# A minibinder for the helices and strands of a MarR family regulator

A tyrosine sits on one of this target's strands, offering a flat aromatic ring beside a patch of helical surface. The target is an EPS-associated transcriptional regulator of the MarR family from Thermodesulfobacteriota, possibly just one domain of it, and the binder is a 77-residue helical miniprotein.

Target sequence: MNNTYEKEIRYRLLKLLSHDPHLTQREMSQKMGISLGKINYCLSQLAEKGMVKIGRFKGSKNKIGYIYNLTPGGLEEKARLTLSFLRHKKQEYEEIKKQIEELTKEAEQGGLSIF

Starting binder: DIEEEIEELIRLAESVESDSDYERFLIRLKIVFPGILEDVEDGELREAMEEIIDKAEENPNAESAEEIAELIKEAFQ

Folding the sequences together gives this model.
Amino acid sequence: MNNTYEKEIRYRLLKLLSHDPHLTQREMSQKMGISLGKINYCLSQLAEKGMVKIGRFKGSKNKIGYIYNLTPGGLEEKARLTLSFLRHKKQEYEEIKKQIEELTKEAEQGGLSIF
Amino acid sequence: DIEEEIEELIRLAESVESDSDYERFLIRLKIVFPGILEDVEDGELREAMEEIIDKAEENPNAESAEEIAELIKEAFQ
Repeated sequence: MNNTYEKEIRYRLLKLLSHDPHLTQREMSQKMGISLGKINYCLSQLAEKGMVKIGRFKGSKNKIGYIYNLTPGGLEEKARLTLSFLRHKKQEYEEIKKQIEELTKEAEQGGLSIF
Repeated sequence: DIEEEIEELIRLAESVESDSDYERFLIRLKIVFPGILEDVEDGELREAMEEIIDKAEENPNAESAEEIAELIKEAFQ
């Protein structure tokens, strides 16, 4: 498993939890399309790094609930990854833009002969 | 895999020597057990697992870690 793939999973998980810290691990698995075991592993890594804190609460029926809160460190990591992926997407956009320009030029030079 | 996760938890608990060892064990316990509990609807196992988490949070030390390891073994024997 390469470093980029793990960073993408980490980003997606931090993003999900920033919007809904009450998600169950099964819900995280379903939303991300990855196994429950992988979710468990990634959450454990985030918690060990101090990016996620697990809360336990007794609800109205004395049933224990679990909440996965981002810490300030988790919010910082989410922000860092957001900027990193934004930068990569901008690079992809510029490359696609260049390819479209090249294809447009080729079509103009030869377009009438094709029709 | 559930069996591997449980064996790893037991190993972590039995290897606790320092406060930081215990904190790593507790973090892992509080991630693994809730994941399993999502599929455990009722019964003695759910109650035992929630009690294990409660005990682990109450007395965070090496003696407690050894006791917790034995409780995990009993619950999943």

Every structure and binding effect here comes from computation, and none has been measured. Each candidate is compared with the parent sequence, meaning the best design so far. Mutations are always in the binder.

## Helix 2 at positions 30 and 38

Provided lysine 30 to arginine and glutamate 38 to lysine are both present, the binder's hold is predicted to loosen. In the parent sequence, Lys30 only grazes the target's Ile54, while Glu38 hydrogen bonds to the backbone of the target's Gln25 and Arg26. The candidate has no reliable bound structure. Reversing the charge beside Arg26 is a plausible cause, though the two effects cannot be separated.

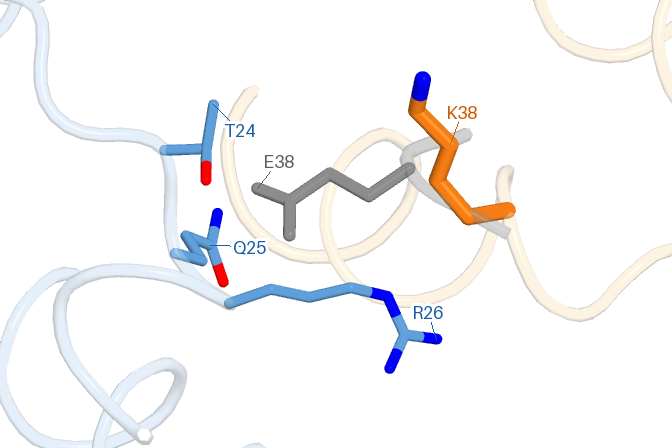
Glutamate 38 to lysine near Thr24, Gln25 and Arg26, with the old side chain gray, the new one orange and target residues blue. These views use one predicted model apiece and draw its polar contacts as dashes; the text counts only contacts that most of the models share.

Relative to the parent sequence, the candidate with lysine 30 to isoleucine is predicted to bind worse. A branched hydrocarbon might seem a natural neighbor for the target's Ile54, but the complex is too uncertain to show what happens.

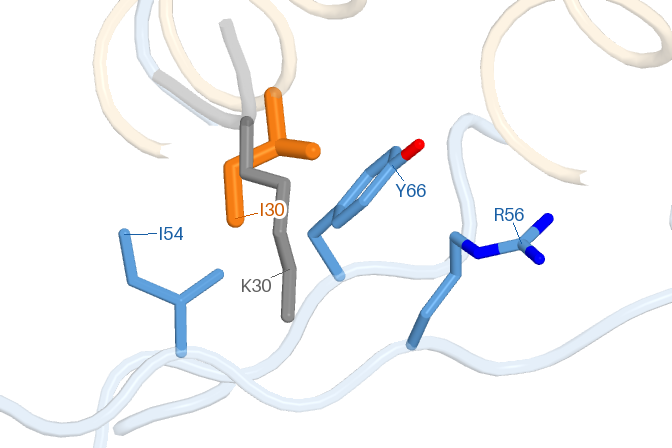
Lysine 30 to isoleucine, with the target's Ile54, Arg56 and Tyr66.

The candidate carrying lysine 30 to tyrosine shows a predicted loss of affinity. A rigid ring replaces the flexible chain near the target's Ile54, and no dependable pose emerges to explain the result.

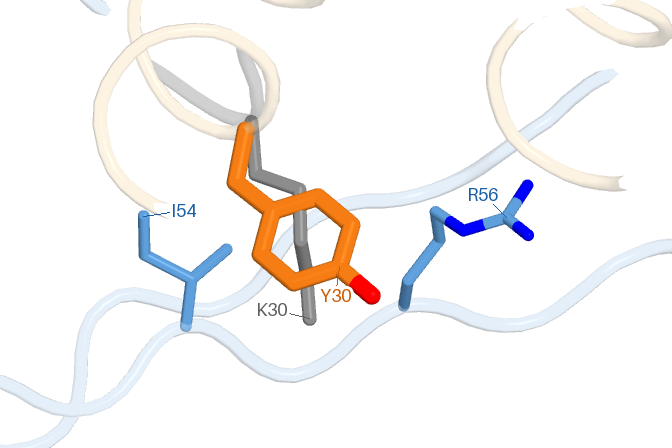
Lysine 30 to tyrosine, with the target's Ile54 and Arg56.

## Position 28 and helix 3

For arginine 28 to glutamine, predicted binding moves neither up nor down. Arg28 brushes the target's Ser44, whereas the glutamine hydrogen bonds to it. Meanwhile, the binder's Ile31 loses its backbone hydrogen bond to the target's Asn40, so gain and loss may cancel.

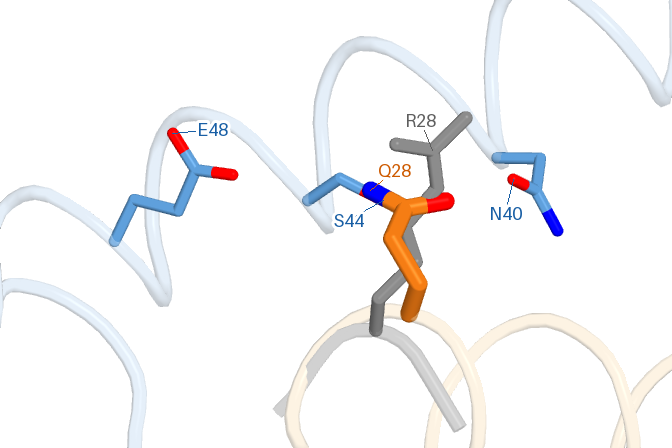
Arginine 28 to glutamine, with the target's Asn40, Ser44 and Glu48.

With arginine 28 to glycine and glutamate 57 to tyrosine, the modelled grip weakens. No trustworthy pose remains. Glycine tends to destabilize helices, and tyrosine cannot reproduce Glu57's salt bridge with the target's Arg56, so either could contribute.

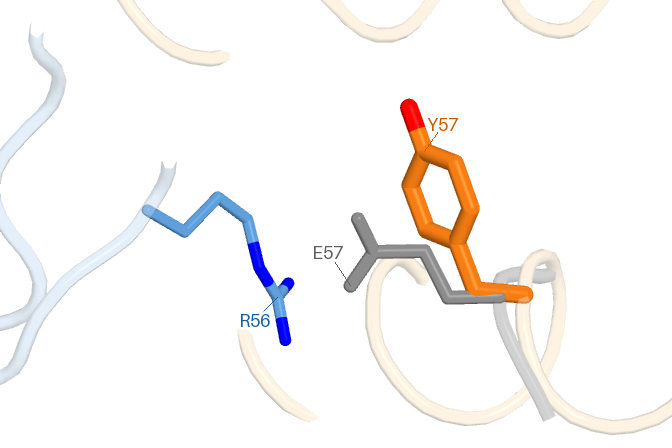
Glutamate 57 to tyrosine, with the target's Arg56.

The candidate with isoleucine 53 to methionine is expected to bind about as well as the parent sequence. The longer side chain still rests against the target's Arg56 and also reaches its Tyr66, but the extra contact brings no evident benefit. The starting design remains the parent sequence.

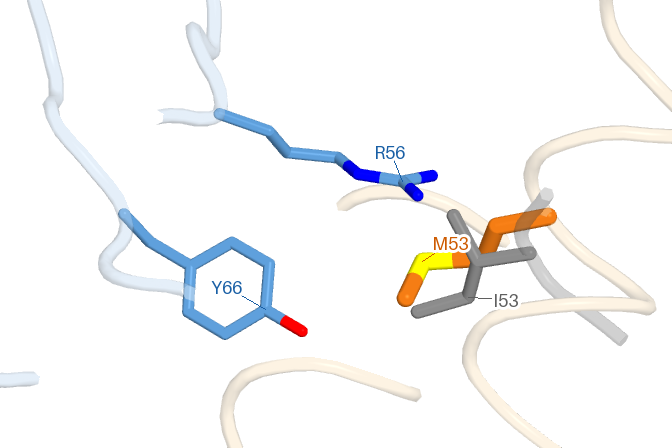
Isoleucine 53 to methionine, with the target's Arg56 and Tyr66.

## Along helix 2, from position 23 to 38

In comparison to the parent sequence, the binder carrying isoleucine 31 to valine and proline 34 to alanine shows a large predicted gain in affinity. Val31 keeps the backbone hydrogen bonds to the target's Gln25 and Asn40 and the packing against Leu43 and Ile54, while trading packing on Asn40 for Ser44. Ala34 lies on the target's Tyr66, as the proline did, and the binder's Asp42 gains a salt bridge with the target's Lys63.

Valine is slightly smaller than isoleucine, and alanine supplies the backbone NH that proline lacks. A closer fit or a more regular helix could therefore be responsible, but neither mutation is tested alone. Both carry forward in the new parent sequence.

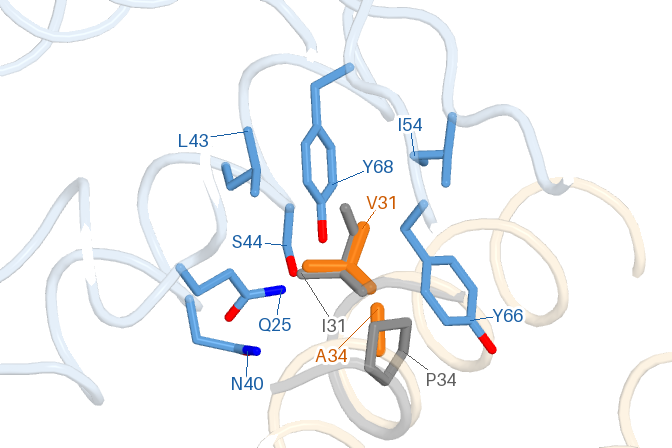
Isoleucine 31 to valine and proline 34 to alanine, with the target's Gln25, Asn40, Leu43, Ser44, Ile54, Tyr66 and Tyr68.

Glutamate 23 to arginine leaves predicted binding about level. Neither side chain makes lasting contact with the target, which likely explains why a charge reversal is tolerated.

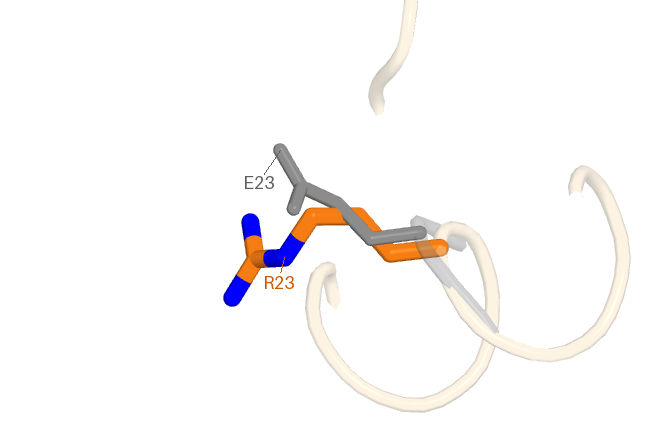
Glutamate 23 to arginine, with no target residue close enough to draw.

Once lysine 30 to arginine and valine 31 to tyrosine are in place, the hold is expected to loosen sharply. Arg30 skims the target's Ile54, just as lysine does. Tyr31 reaches further than valine, touching the target's Ala47 and Tyr68 and hydrogen bonding to the backbone of Ile54. However, its own backbone bond to Asn40 disappears, as does the salt bridge from the binder's Asp42. Although new contacts form elsewhere too, the bulky ring may be pushing the helix out of its seat.

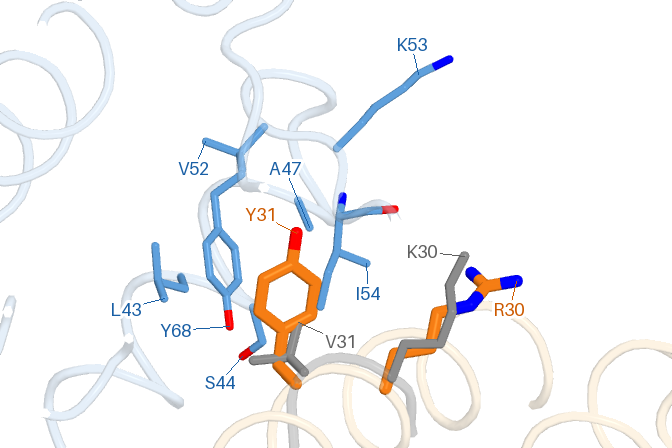
Valine 31 to tyrosine and lysine 30 to arginine, with the target's Leu43, Ser44, Ala47, Ile54 and Tyr68.

Against the parent sequence, the candidate with glutamate 38 to leucine is predicted to bind far worse. Leucine touches the target's Thr24 and Arg26 but cannot hydrogen bond to the backbone of Gln25 and Arg26, and the binder's Asp42 loses its salt bridge. Those two target residues begin a helix, where exposed NH groups typically welcome a carboxylate. This single mutation suggests that packing cannot substitute for that polar fit.

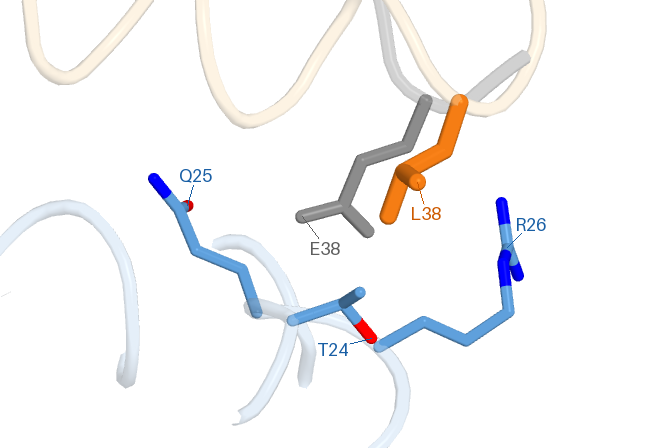
Glutamate 38 to leucine, with the target's Thr24, Gln25 and Arg26.

The candidate with isoleucine 27 to phenylalanine and lysine 30 to methionine loses affinity in the prediction. Phe27 covers the same target residues as isoleucine, Ala47 and Glu48, while Met30 settles against Ile54 and Arg56. Packing increases, so the contacts do not explain the decline.

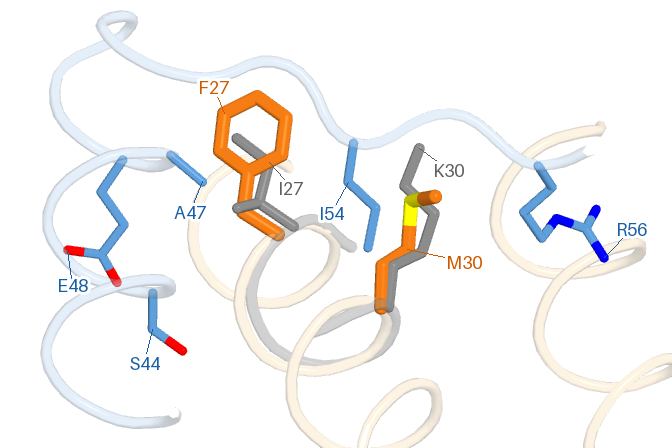
Isoleucine 27 to phenylalanine and lysine 30 to methionine, with the target's Ser44, Ala47, Glu48, Ile54 and Arg56.

For arginine 28 to histidine with valine 31 to threonine, computed binding heads downward. Histidine, like arginine, only skirts the target's Ser44 and Glu48, and it also brushes Gln45. Threonine preserves valine's contacts but brings a hydroxyl toward the target's hydrophobic Leu43 and Ile54. Burying that polar group may be costly, though histidine could share the responsibility.

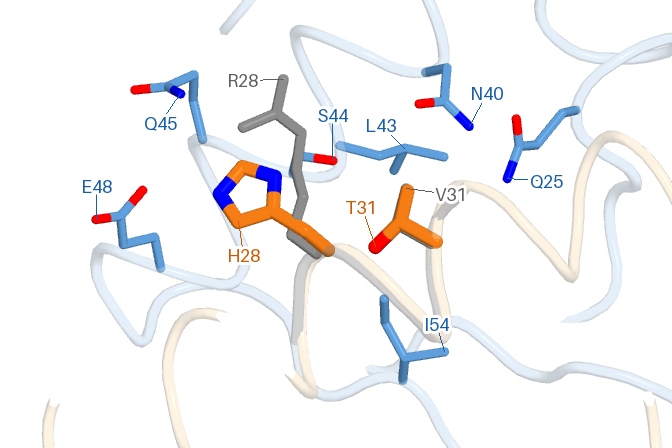
Valine 31 to threonine and arginine 28 to histidine, with the target's Gln25, Asn40, Leu43, Ser44, Gln45, Glu48 and Ile54.

## Around the target's Arg26, Ile64 and Tyr66

Provided glutamate 38 to arginine and glutamate 50 to leucine are present, the predicted hold slackens greatly. In the parent sequence, Glu50 leans on the target's Ile64 and Glu38 binds the backbone at Gln25 and Arg26. The candidate cannot be placed with confidence. Arginine, like lysine and leucine, lacks the carboxylate at position 38, a shared explanation that still leaves Leu50's role open.

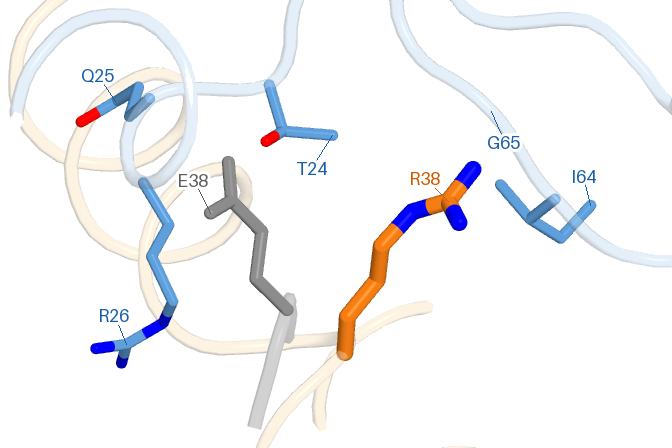
Glutamate 38 to arginine, with the target's Thr24, Gln25, Arg26, Ile64 and Gly65.

Relative to the parent sequence, the candidate with alanine 34 to methionine and glutamate 50 to glutamine is expected to bind much worse. Met34 spreads beyond the target's Tyr66 to Ile54 and Tyr68, while Gln50 keeps only a faint touch on Ile64 and its neighbors. The binder's Arg46 also ends up near the target's Lys63, positive beside positive. Extra bulk at position 34 or the lost charge at 50 may unsettle this edge.

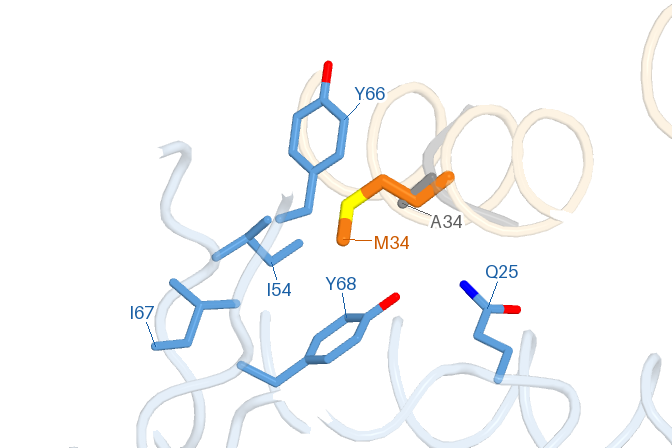
Alanine 34 to methionine, with the target's Gln25, Ile54, Tyr66, Ile67 and Tyr68.

The binder carrying leucine 37 to alanine shows essentially no change in predicted affinity. Alanine hardly reaches the target's Tyr66, the binder's Val31 shifts its packing from Leu43 and Ser44 to Asn40, and the Asp42 salt bridge goes. Apparently neither leucine's bulk nor that bridge is essential.

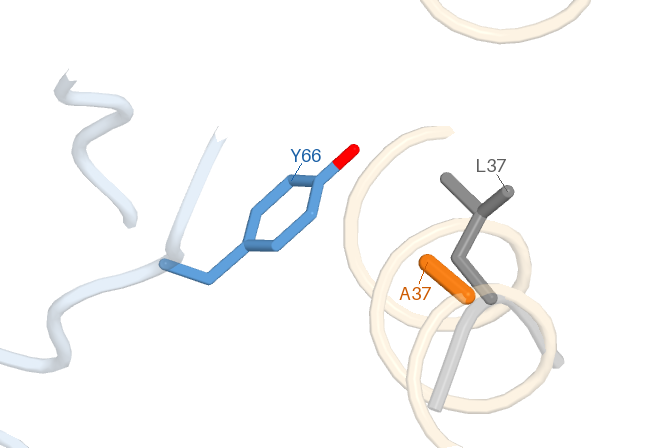
Leucine 37 to alanine, with the target's Tyr66.

## Helix 1, the strand contacts and helix 4

Glutamate 5 to tyrosine sends predicted binding upward. Glutamate just brushes the target's Asn40, and tyrosine is similarly light on Asn40 and Gly37. The clearer differences lie elsewhere: the binder's Arg28 now hydrogen bonds to the target's Asn40 and Ser44, and Lys30 packs against Ile54. The benefit may thus be indirect, through a better-seated helix 2. Tyr5 joins Val31 and Ala34 in the parent sequence.

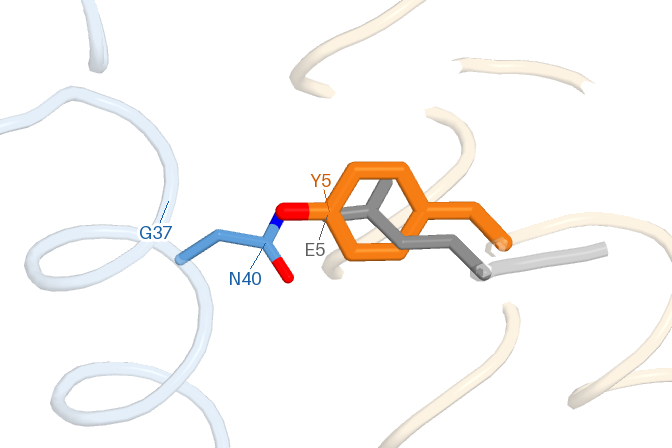
Glutamate 5 to tyrosine, with the target's Gly37 and Asn40.

With lysine 30 to methionine and glutamate 57 to alanine, the hold is predicted to weaken. Met30 adds the target's Arg56 to its Ile54 contact, but Ala57 gives up glutamate's light touch on Arg56, and the binder's Ile27 slips off the target's Glu48. Removing a negative charge near Arg56 might matter, although methionine's effect is not isolated.

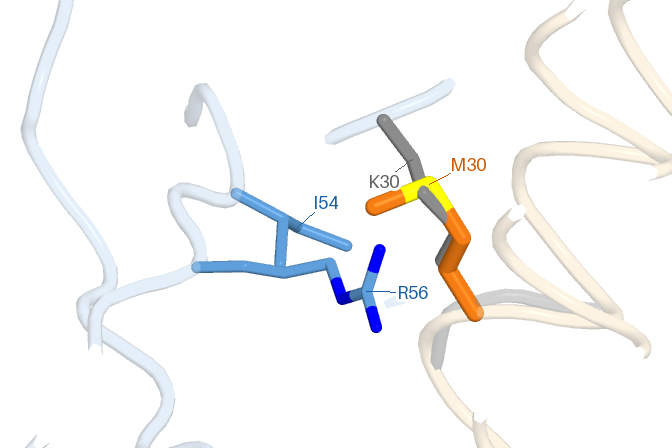
Lysine 30 to methionine, with the target's Ile54 and Arg56.

Compared with this parent sequence, the candidate with lysine 30 to isoleucine is predicted to bind about the same. Isoleucine keeps the contact with the target's Ile54 and adds Tyr66, while the binder's Val31 loses Ile54. The same mutation lowers predicted binding in the starting design, so its effect appears to depend on the surrounding sequence.

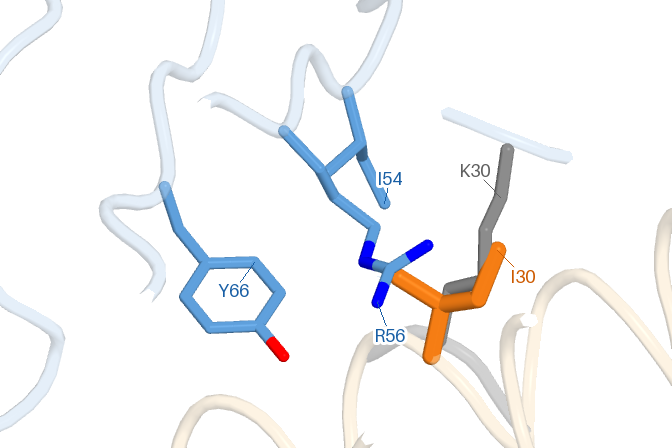
Lysine 30 to isoleucine, with the target's Ile54, Arg56 and Tyr66.

The candidate with serine 64 to asparagine shows no real change in expected affinity. This helix 4 position has no steady contact with the target in either form, consistent with a neutral exchange of small polar residues.

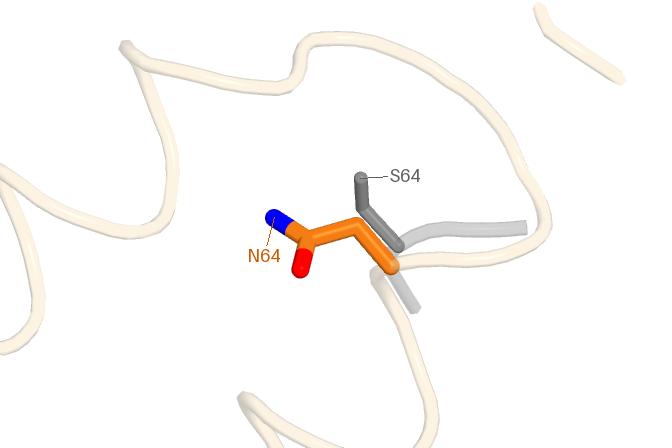
Serine 64 to asparagine, with no target residue close enough to draw.

## The whole interface

The best design carries glutamate 5 to tyrosine, isoleucine 31 to valine and proline 34 to alanine. It is predicted to bind far better than the start, with a confidently modelled interface.

Final binder: DIEEYIEELIRLAESVESDSDYERFLIRLKVVFAGILEDVEDGELREAMEEIIDKAEENPNAESAEEIAELIKEAFQ

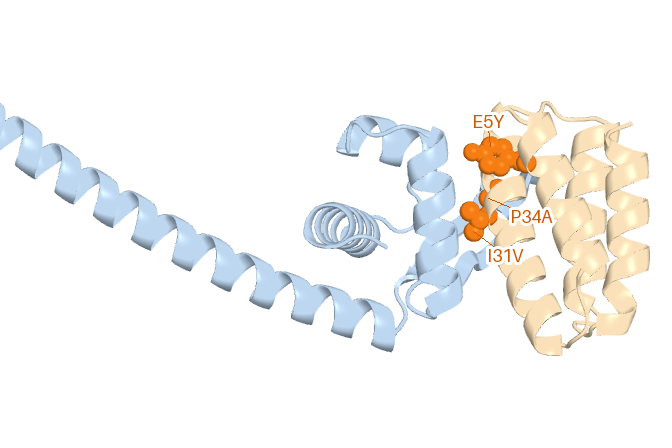
The final complex, with the target pale blue, the binder pale orange and side chains that differ from the start as orange spheres.

The predictions favor a binder whose helix 2 carries the interface. The clearest preference is glutamate at 38, hydrogen bonded to the target's backbone at Gln25 and Arg26. They also favor the pairing of compact, nonpolar valine at 31, against the target's Leu43 and Ile54, with alanine at 34, against its Tyr66. Tyrosine at 5 helps at the rim, perhaps by supporting Arg28's bonds to the target's Asn40 and Ser44.

Around that center, the best model keeps Ile27 on the target's Ala47 and Glu48, Lys30 on Ile54, Glu50 on Ile64, and the acidic Asp39 and Asp54 paired with Arg26 and Arg56. Binder positions 23, 37, 53 and 64 tolerate the replacements tried.

The predictions discourage hydrophobic or positive residues at 38 and offer no reward for replacing Lys30. Bulky residues at 31 or 34 and a polar one at 31 also look unfavorable, though that evidence comes from paired mutations. On this surface, the models favor a close fit with the backbone hydrogen bonds intact over simply touching more of the target.